# Designing a minibinder for a PadR family regulator

The target is a PadR family transcriptional regulator from Microbacteriaceae.

Target sequence: MTTSVGAQLRKGVVEYCVLGLLQQGPMYGWLISERLVSLGLIGSIGTLYPLMTRLRERELIAAHADDSDSARPRKYYALTSQGLAELEQFRSQWAPFASAVEEVTQSRTSTSTTDIIGSRDPREAGDQ

Starting binder sequence: HEANESPEERAERYERYLERFRKKAEEAGSEQAEKRLKFMERAIRKIREGGEEERREARRDFDQALLNLFFEIGIPADEVAEISEDAFID

Folding the sequences together gives this model.
Amino acid sequence: MTTSVGAQLRKGVVEYCVLGLLQQGPMYGWLISERLVSLGLIGSIGTLYPLMTRLRERELIAAHADDSDSARPRKYYALTSQGLAELEQFRSQWAPFASAVEEVTQSRTSTSTTDIIGSRDPREAGDQ
Amino acid sequence: HEANESPEERAERYERYLERFRKKAEEAGSEQAEKRLKFMERAIRKIREGGEEERREARRDFDQALLNLFFEIGIPADEVAEISEDAFID
């Protein structure tokens, strides 16, 4: 399978996966990256940076400094109330969308089914 | 995909990344960016030379520092996307 199919499937969806992770609690950027990479949702932390930038600009997440260790300064990210509302909108639309896609793509078809769908003339079949 | 890299392959990729972003950090003139680059160099050595647990921690440390560096020097997101294909292959 080419990466183009996976890239199309992930487009626009991965941002909501970031929001979903942050609903579990605030996270450092490395943890967000590690989780998304392990799930096959991004390729690396470099892919994460544009996502995080867009989410911050839309005020769906907030970045906070963690200065507790001056040798290892870190930022962690938290979901905002706007981000939670956006995630809930995604959830409400995702389940019916995914069900519809599964319904049409999970049909089992034997190789003996060769008729063109809709090819029979309704008038010949006594319709109308 | 990063999960399929050997420690040496990852360290070499991280070194190429560090060299490229060192130039941008030097252009920005940030003392904090220089400290972060040195931290990342130490992480690369641990990736090459450490045991399994130390390597995992070093990779996390490097990724965290790289993300912070991107924000600190204000690299445009589309410029990082161009670079990441070379440095973050899947």
């Amino acid at each position: 399978m080419t990466t183009s199919v996976g890239a199309q499937l992930r487009k626009g969806v991965v941002e909501y996966c970031v929001l979903g992770l942050l609903q579990q609690g605030p996270m450092y950027g490395w943890l967000i990256s590690e989780r998304l990479v392990s799930l096959g949702l991004i390729g690396s932390i470099g892919t994460l940076y544009p996502l995080m930038t867009r989410l911050r600009e839309r005020e769906l997440i907030a970045a906070h400094a963690d200065d507790s260790d001056s040798a290892r300064p870190r930022k962690y990210y938290a979901l905002t109330s706007q981000g939670l509302a956006e995630l809930e909108q995604f959830r409400s639309q995702w389940a019916p969308f995914a069900s519809a896609v599964e319904e049409v793509t999970q049909s089992r078809t034997s190789t003996s089914t060769t008729d063109i769908i809709g090819s029979r003339d309704p008038r010949e079949a006594g319709d109308q | 995909h990063e999960a399929n890299e050997s420690p040496e392959e990852r360290a070499e990729r991280y070194e190429r990344y560090l060299e490229r972003f060192r130039k941008k950090a030097e252009e920005a003139g940030s003392e904090q960016a220089e400290k972060r680059l040195k931290f990342m160099e130490r992480a690369i050595r641990k990736i090459r030379e450490g045991g399994e647990e130390e390597r995992r921690e070093a990779r996390r440390d490097f990724d965290q520092a790289l993300l912070n560096l991107f924000f600190e020097i204000g690299i445009p997101a589309d410029e990082v996307a161009e670079i990441s294909e070379d440095a973050f292959i899947d």

Every structure and every effect on binding described here is computed rather than measured.

## Helices 3 and 4 across the target's face

Round 1. How does changing binder Asn68 to Gln affect binding, compared with the starting design?

Result: Predicted binding is weaker. Asn68, on helix 3, only brushes target Pro73, Arg74 and Lys75. Gln keeps the amide but leaves the binder without a reliable placement, so its extra length may fit poorly.

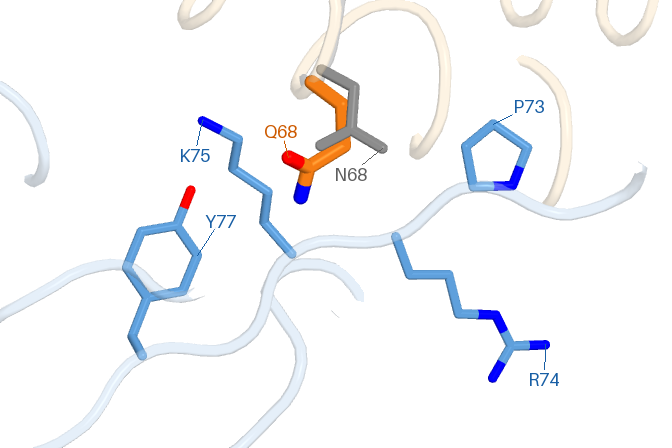
Asn68 to Gln, with the old side chain in gray, the new one in orange, and target Pro73, Arg74, Lys75 and Tyr77 in blue. These views use one predicted model apiece and draw its polar contacts as dashes; the description keeps to bonds found in a majority of the models.

Round 2. Should Leu67 to Ile bind worse than the current lead, still the starting design?

Result: Yes, it is expected to bind worse. Leu67, on helix 3, nestles against target Gly29, Ile45, Tyr49 and Tyr77. The equally hydrophobic Ile gives no dependable complex, suggesting that shape matters here.

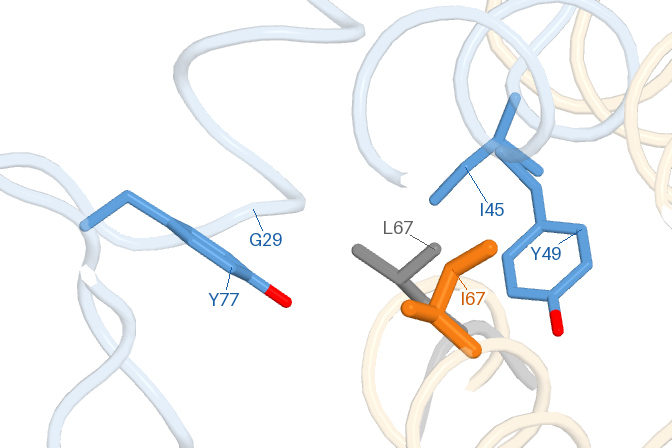
Leu67 to Ile, overlaid on the earlier pose, with target Gly29, Ile45, Tyr49 and Tyr77.

Round 3. Is Leu67 to Phe with Asp90 to Gln a help, a hindrance or neither?

Result: A predicted hindrance, with uncertain docking. Loop residue Asp90 has no lasting target contact, which casts suspicion on the bulky ring at 67, though this round cannot separate the two.

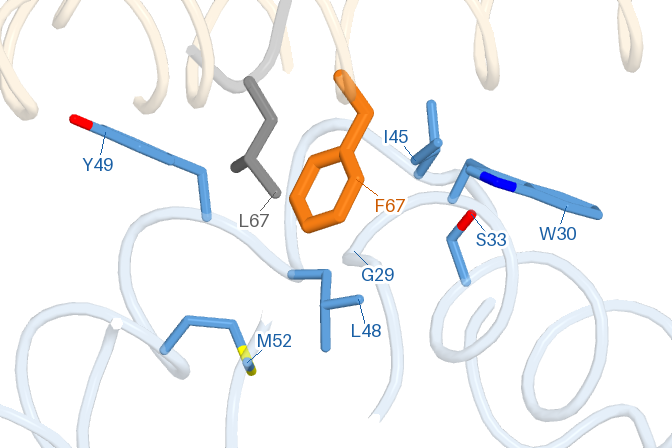
Leu67 to Phe, with target Gly29, Ile45, Leu48, Tyr49 and Met52.

Round 4. Does Ala77 to Val bind better or worse than the current lead?

Result: Worse; modelled binding drops. Ala77, on helix 4, rests against target Pro50. With Val no convincing arrangement emerges, perhaps because there is little room for a branched side chain.

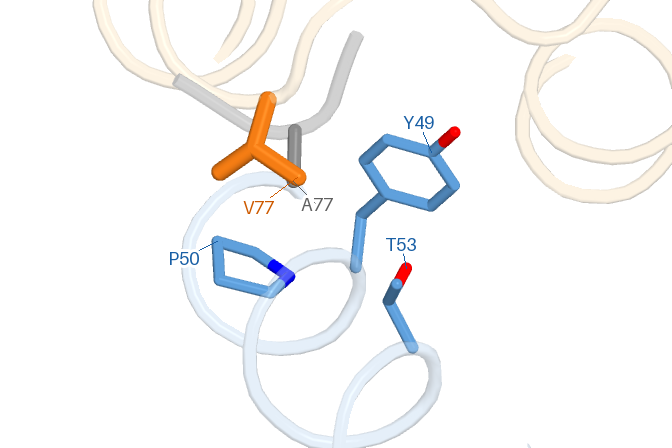
Ala77 to Val, with target Tyr49, Pro50 and Thr53.

Round 5. How does Phe71 to Tyr with Asp90 to His compare with the current lead?

Result: It is predicted to bind more weakly. Phe71, on helix 3, lies against target Tyr49 and Arg56. An added hydroxyl could be costly to bury, but the variant's placement is doubtful and His90 may contribute.

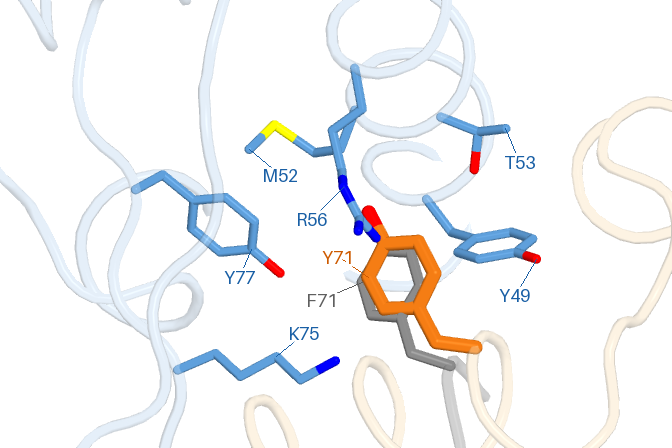
Phe71 to Tyr, with target Tyr49, Met52, Thr53 and Arg56.

Round 6. Should His1 to Leu with Asp63 to His bind worse than the current lead?

Result: Yes, the prediction is worse. His1 grazes target Val37, while Asp63, on helix 3, leans on target Ile45. The variant has no trustworthy fit, and neither substitution can be blamed alone.

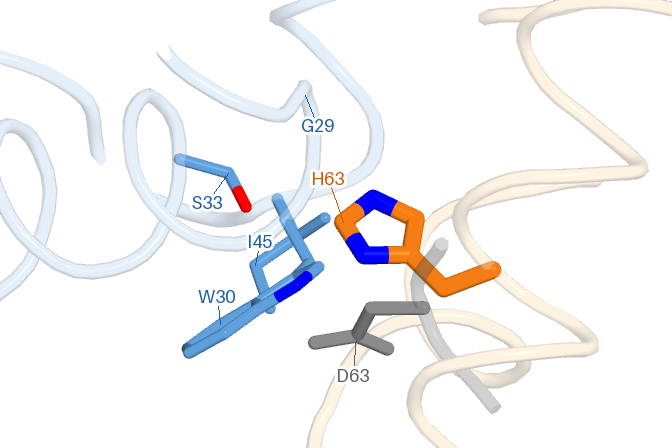
Asp63 to His, with target Gly29, Trp30, Ser33 and Ile45.

## The target backbone at Trp30 and Lys75

Round 7. Is Gln64 to Glu a help, a hindrance or neither?

Result: A predicted help, and it becomes the current lead. Gln64, on helix 3, hydrogen-bonds to the backbone of target Gly29, Trp30 and Lys75 and lies against Trp30 and Arg74. Glu keeps all of this except the Gly29 bond. Its negative charge may suit the target's basic Arg74 and Lys75, although it forms no salt bridge.

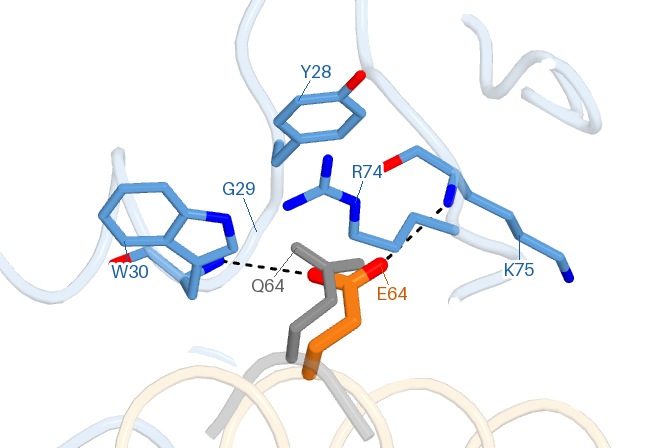
Gln64 to Glu, with target Gly29, Trp30, Arg74 and Lys75.

Round 8. Does Glu2 to Phe with Glu64 to Gln bind better or worse than the current lead?

Result: Far worse; computed binding falls sharply, and the docking is unresolved. The pair undoes the previous gain and puts a large ring where Glu2 skims target Gly43 and Ser44. Their separate effects are unclear.

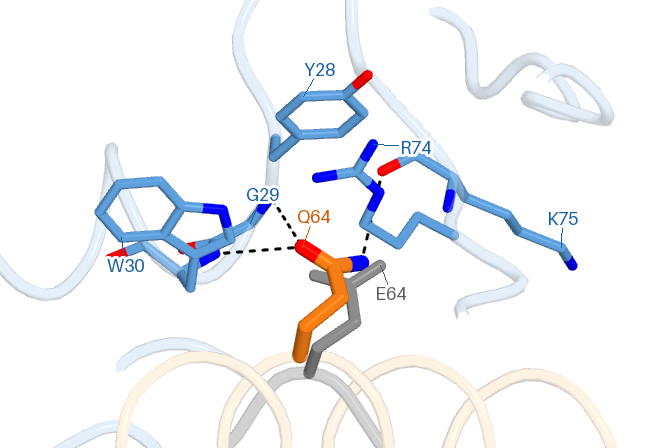
Glu64 to Gln, with target Tyr28, Gly29, Trp30, Arg74 and Lys75.

Round 9. How does Glu64 to Ile compare with the current lead?

Result: It is expected to bind much more weakly, and no credible complex forms. The Ile side chain cannot replace Glu's hydrogen bonds to the backbone of target Trp30 and Lys75, a likely reason for the loss.

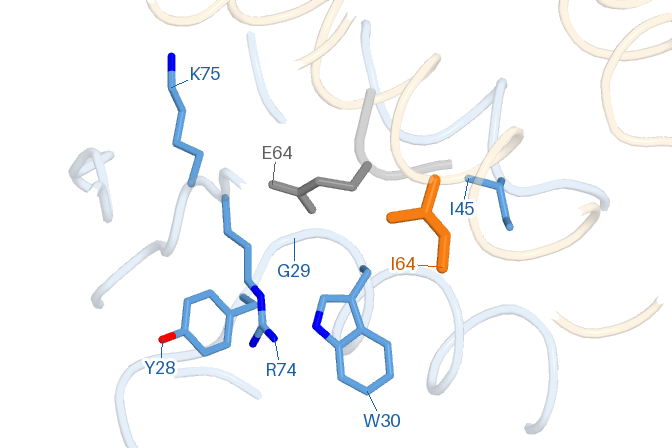
Glu64 to Ile, with target Trp30, Ile45, Arg74 and Lys75.

Round 10. Should Glu64 to Gln with Ile75 to Met bind worse than the current lead?

Result: Yes, far worse in the prediction. Ile75, in a binder loop, touches target Tyr49 and hydrogen-bonds to it through its own backbone. Losing the charge at 64 may matter, but the variant is too uncertainly placed to show what Met does.

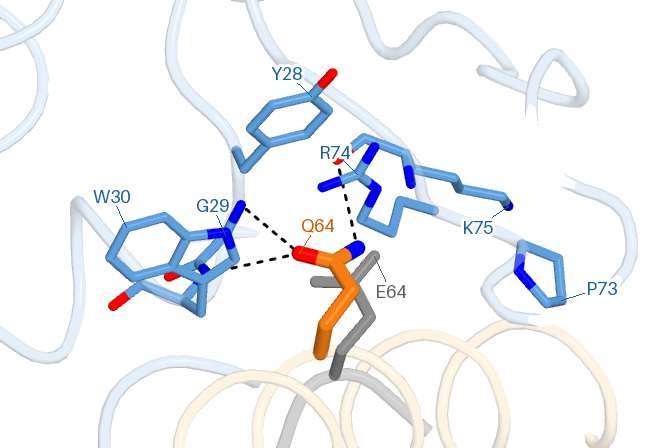
Glu64 to Gln, with target Trp30, Pro73, Arg74 and Lys75.

Round 11. Is Glu64 to Gln with Asn68 to Asp a help, a hindrance or neither?

Result: A help to predicted binding, and both substitutions carry forward. Gln64 regains its bond to target Gly29. Asp68 keeps Asn's contact with target Lys75 and adds a hydrogen bond to its backbone, although binder Arg36 now sits near that like-charged lysine. This design differs from the start only by Asp68, which therefore accounts for its advantage over the start.

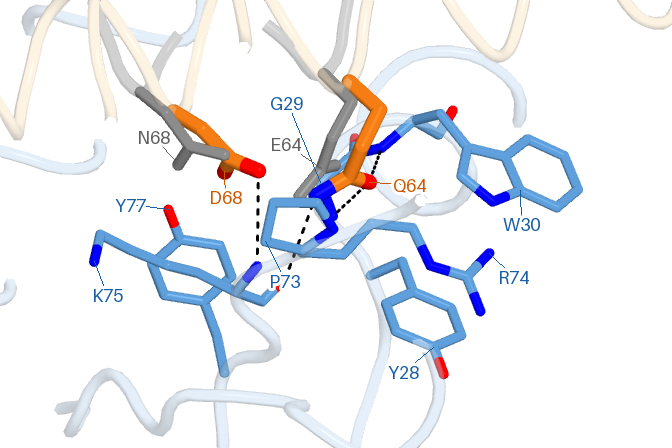
Glu64 to Gln and Asn68 to Asp, with target Gly29, Trp30, Arg74 and Lys75.

## The patch around target Tyr49

Round 12. Does Phe71 to Lys bind better or worse than the current lead?

Result: Far worse; modelled binding drops steeply. Phe71 now covers target Tyr49, Met52, Thr53 and Arg56. Lys yields no reliable fit, plausibly because it removes the ring and brings positive charge toward target Arg56.

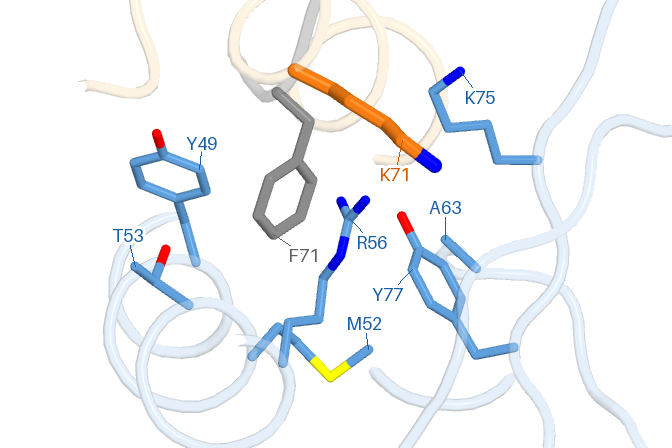
Phe71 to Lys, overlaid on the earlier pose, with target Tyr49, Met52, Thr53 and Arg56.

Round 13. How does Leu67 to Phe alone compare with the current lead?

Result: Predicted binding is weaker. Phe keeps Leu's partners and also reaches target Leu48 and Met52, while new contacts elsewhere include a bond from binder Asp68 to target Tyr77. However, binder Arg60 loses its salt bridge to target Glu34, Asp63 its contact with target Ile45, and Gln64 its bond to target Gly29. The ring seems to gain packing at its neighbours' expense.

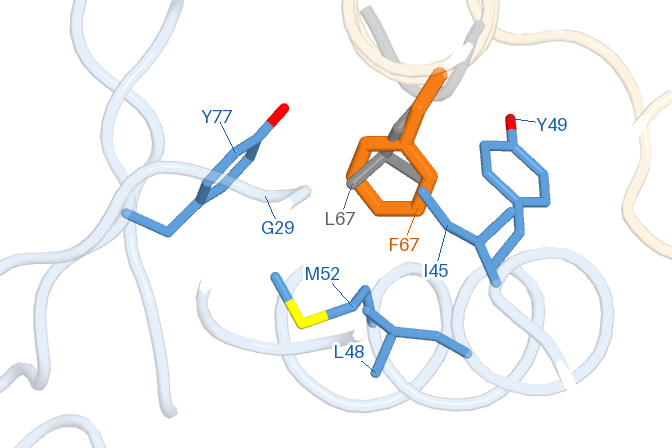
Leu67 to Phe, with target Ile45, Leu48, Tyr49, Met52 and Tyr77.

Round 14. Should His1 to Ser with Ile75 to Met bind worse than the current lead?

Result: No, it is expected to bind better, and both substitutions are kept. Neither His1 nor Ser1 holds a steady target contact. Met75 preserves Ile's packing and hydrogen bond with target Tyr49, and binder Phe88 gains contact with target Ser44. Neither substitution earns sole credit, and Met75 also appears in round 10's much poorer variant, so context may matter.

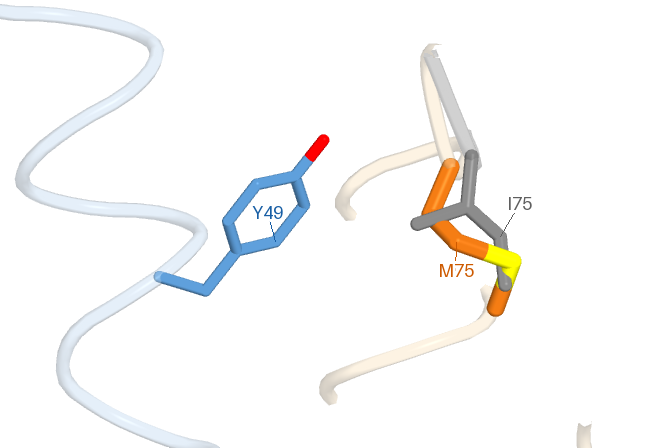
Ile75 to Met, with target Tyr49.

## The central helix and its surroundings

Round 15. Is Gln32 to Met a help, a hindrance or neither?

Result: A predicted hindrance. On helix 2, Met settles against target Pro73, which Gln only grazes. Binder Arg42 gains a bond to the backbone of target Ala71, while Phe71 loses touch with target Tyr77. These mixed changes do not clearly explain the drop.

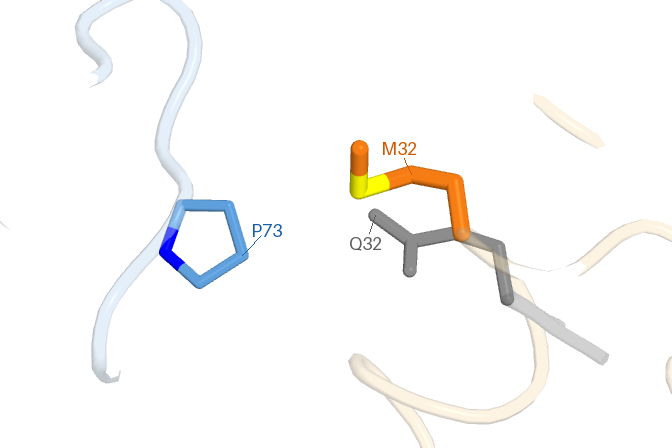
Gln32 to Met, with target Pro73.

Round 16. Does Leu67 to Arg bind better or worse than the current lead?

Result: Far worse by computation, with no dependable docking. Leu's site among target Gly29, Ile45, Tyr49 and Tyr77 is largely nonpolar, and a long, charged side chain is probably costly to bury there.

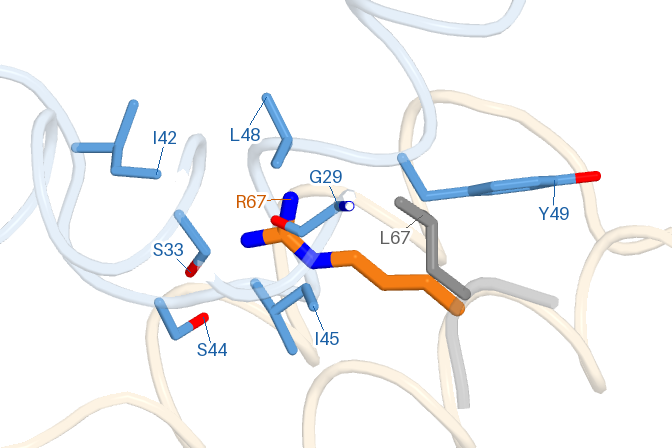
Leu67 to Arg, overlaid on the earlier pose, with target Gly29, Ile45, Leu48 and Tyr49.

Round 17. How does Ser84 to Tyr compare with the current lead?

Result: It is predicted to bind about equally, so Ser stays. Either residue on helix 4 rests on target Gly46. The ring finds no new partner, and binder Phe71 and Phe88 lose contact with target Tyr77 and Ser44, respectively, at no evident net cost.

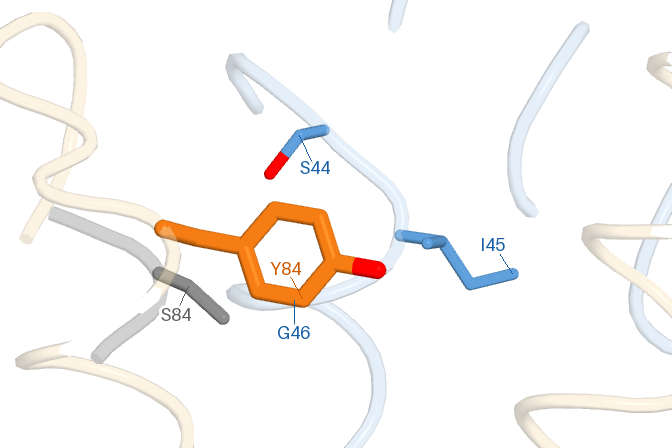
Ser84 to Tyr, with target Ser44, Ile45 and Gly46.

Round 18. Should Gln64 to Trp bind worse than the current lead?

Result: Yes, predicted binding is far worse. Trp still touches target Trp30 and Arg74 but loses all of Gln's hydrogen bonds to the target backbone. Helix 2 gains contacts, while binder Asp63 leaves target Ile45 and Phe71 leaves target Thr53 and Arg56. As with Ile, packing apparently cannot replace those bonds.

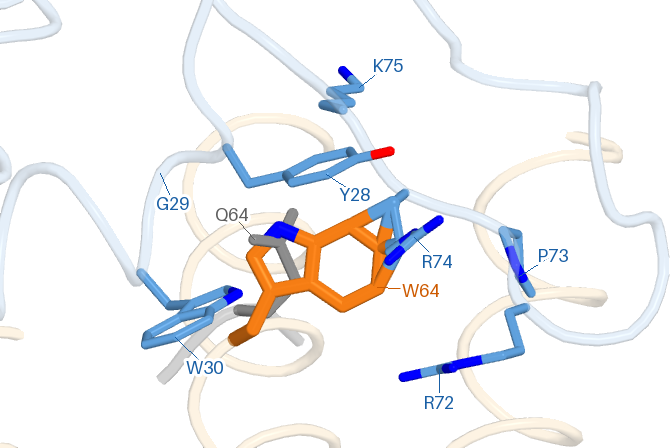
Gln64 to Trp, with target Gly29, Trp30, Arg74 and Lys75.

Round 19. Is Phe21 to Leu a help, a hindrance or neither?

Result: A predicted help, making this the current lead. Neither residue, on helix 1, steadily touches the target, but the pose shifts. Binder Glu2 gains a backbone-to-backbone hydrogen bond with target Gly43 and contact with target Ser44, and Asp63 reaches target Trp30. Binder Phe71 and Phe88 release target Tyr77 and Ser44, respectively. The benefit is probably indirect, perhaps through repacking within the binder.

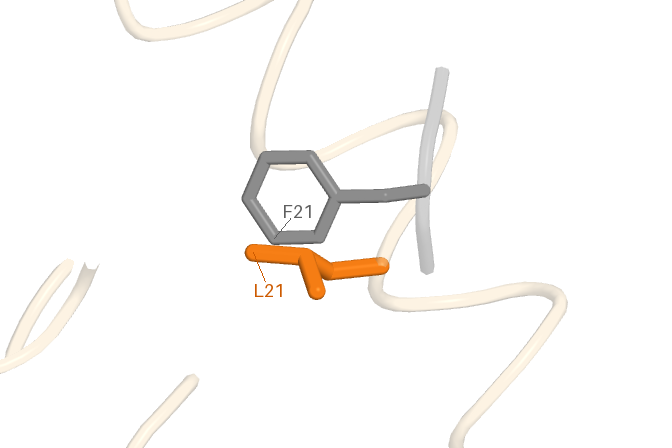
Phe21 to Leu, with no target residue close enough to be drawn.

## The whole interface

The best design overall comes from round 19. It carries His1 to Ser, Phe21 to Leu, Asn68 to Asp and Ile75 to Met, and is predicted to bind far better than the start, with a confidently modelled interface.

Final binder sequence: SEANESPEERAERYERYLERLRKKAEEAGSEQAEKRLKFMERAIRKIREGGEEERREARRDFDQALLDLFFEIGMPADEVAEISEDAFID

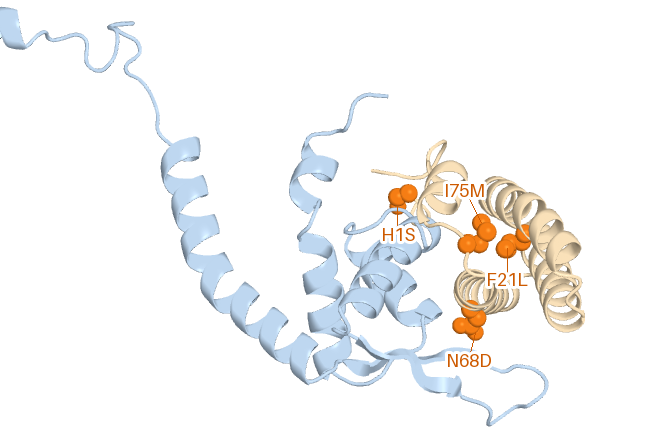
The final complex, with the target in pale blue, the binder in pale orange and side chains that differ from the start as orange spheres.

The predictions favor an interface carried by binder helix 3. Its polar side wants Gln or Glu at 64 to bond with the target backbone, plus a carboxylate near target Lys75. Gln64 with Asp68 does best, while Glu64 with Asp68 is untested. Its nonpolar side wants Leu67 and Phe71 around target Tyr49, supported by binder Phe70, Met75 and Val80, with a small Ala77 against target Pro50. At the edges, binder Arg60 and Asp61 form salt bridges with target Glu34 and Arg72, respectively.

The predictions disfavor hydrophobic residues at 64, a reshaped, larger or charged residue at 67, Gln at 68, Lys at 71, Val at 77 and Met at 32. They tend to reward a close fit with intact backbone hydrogen bonds over added bulk.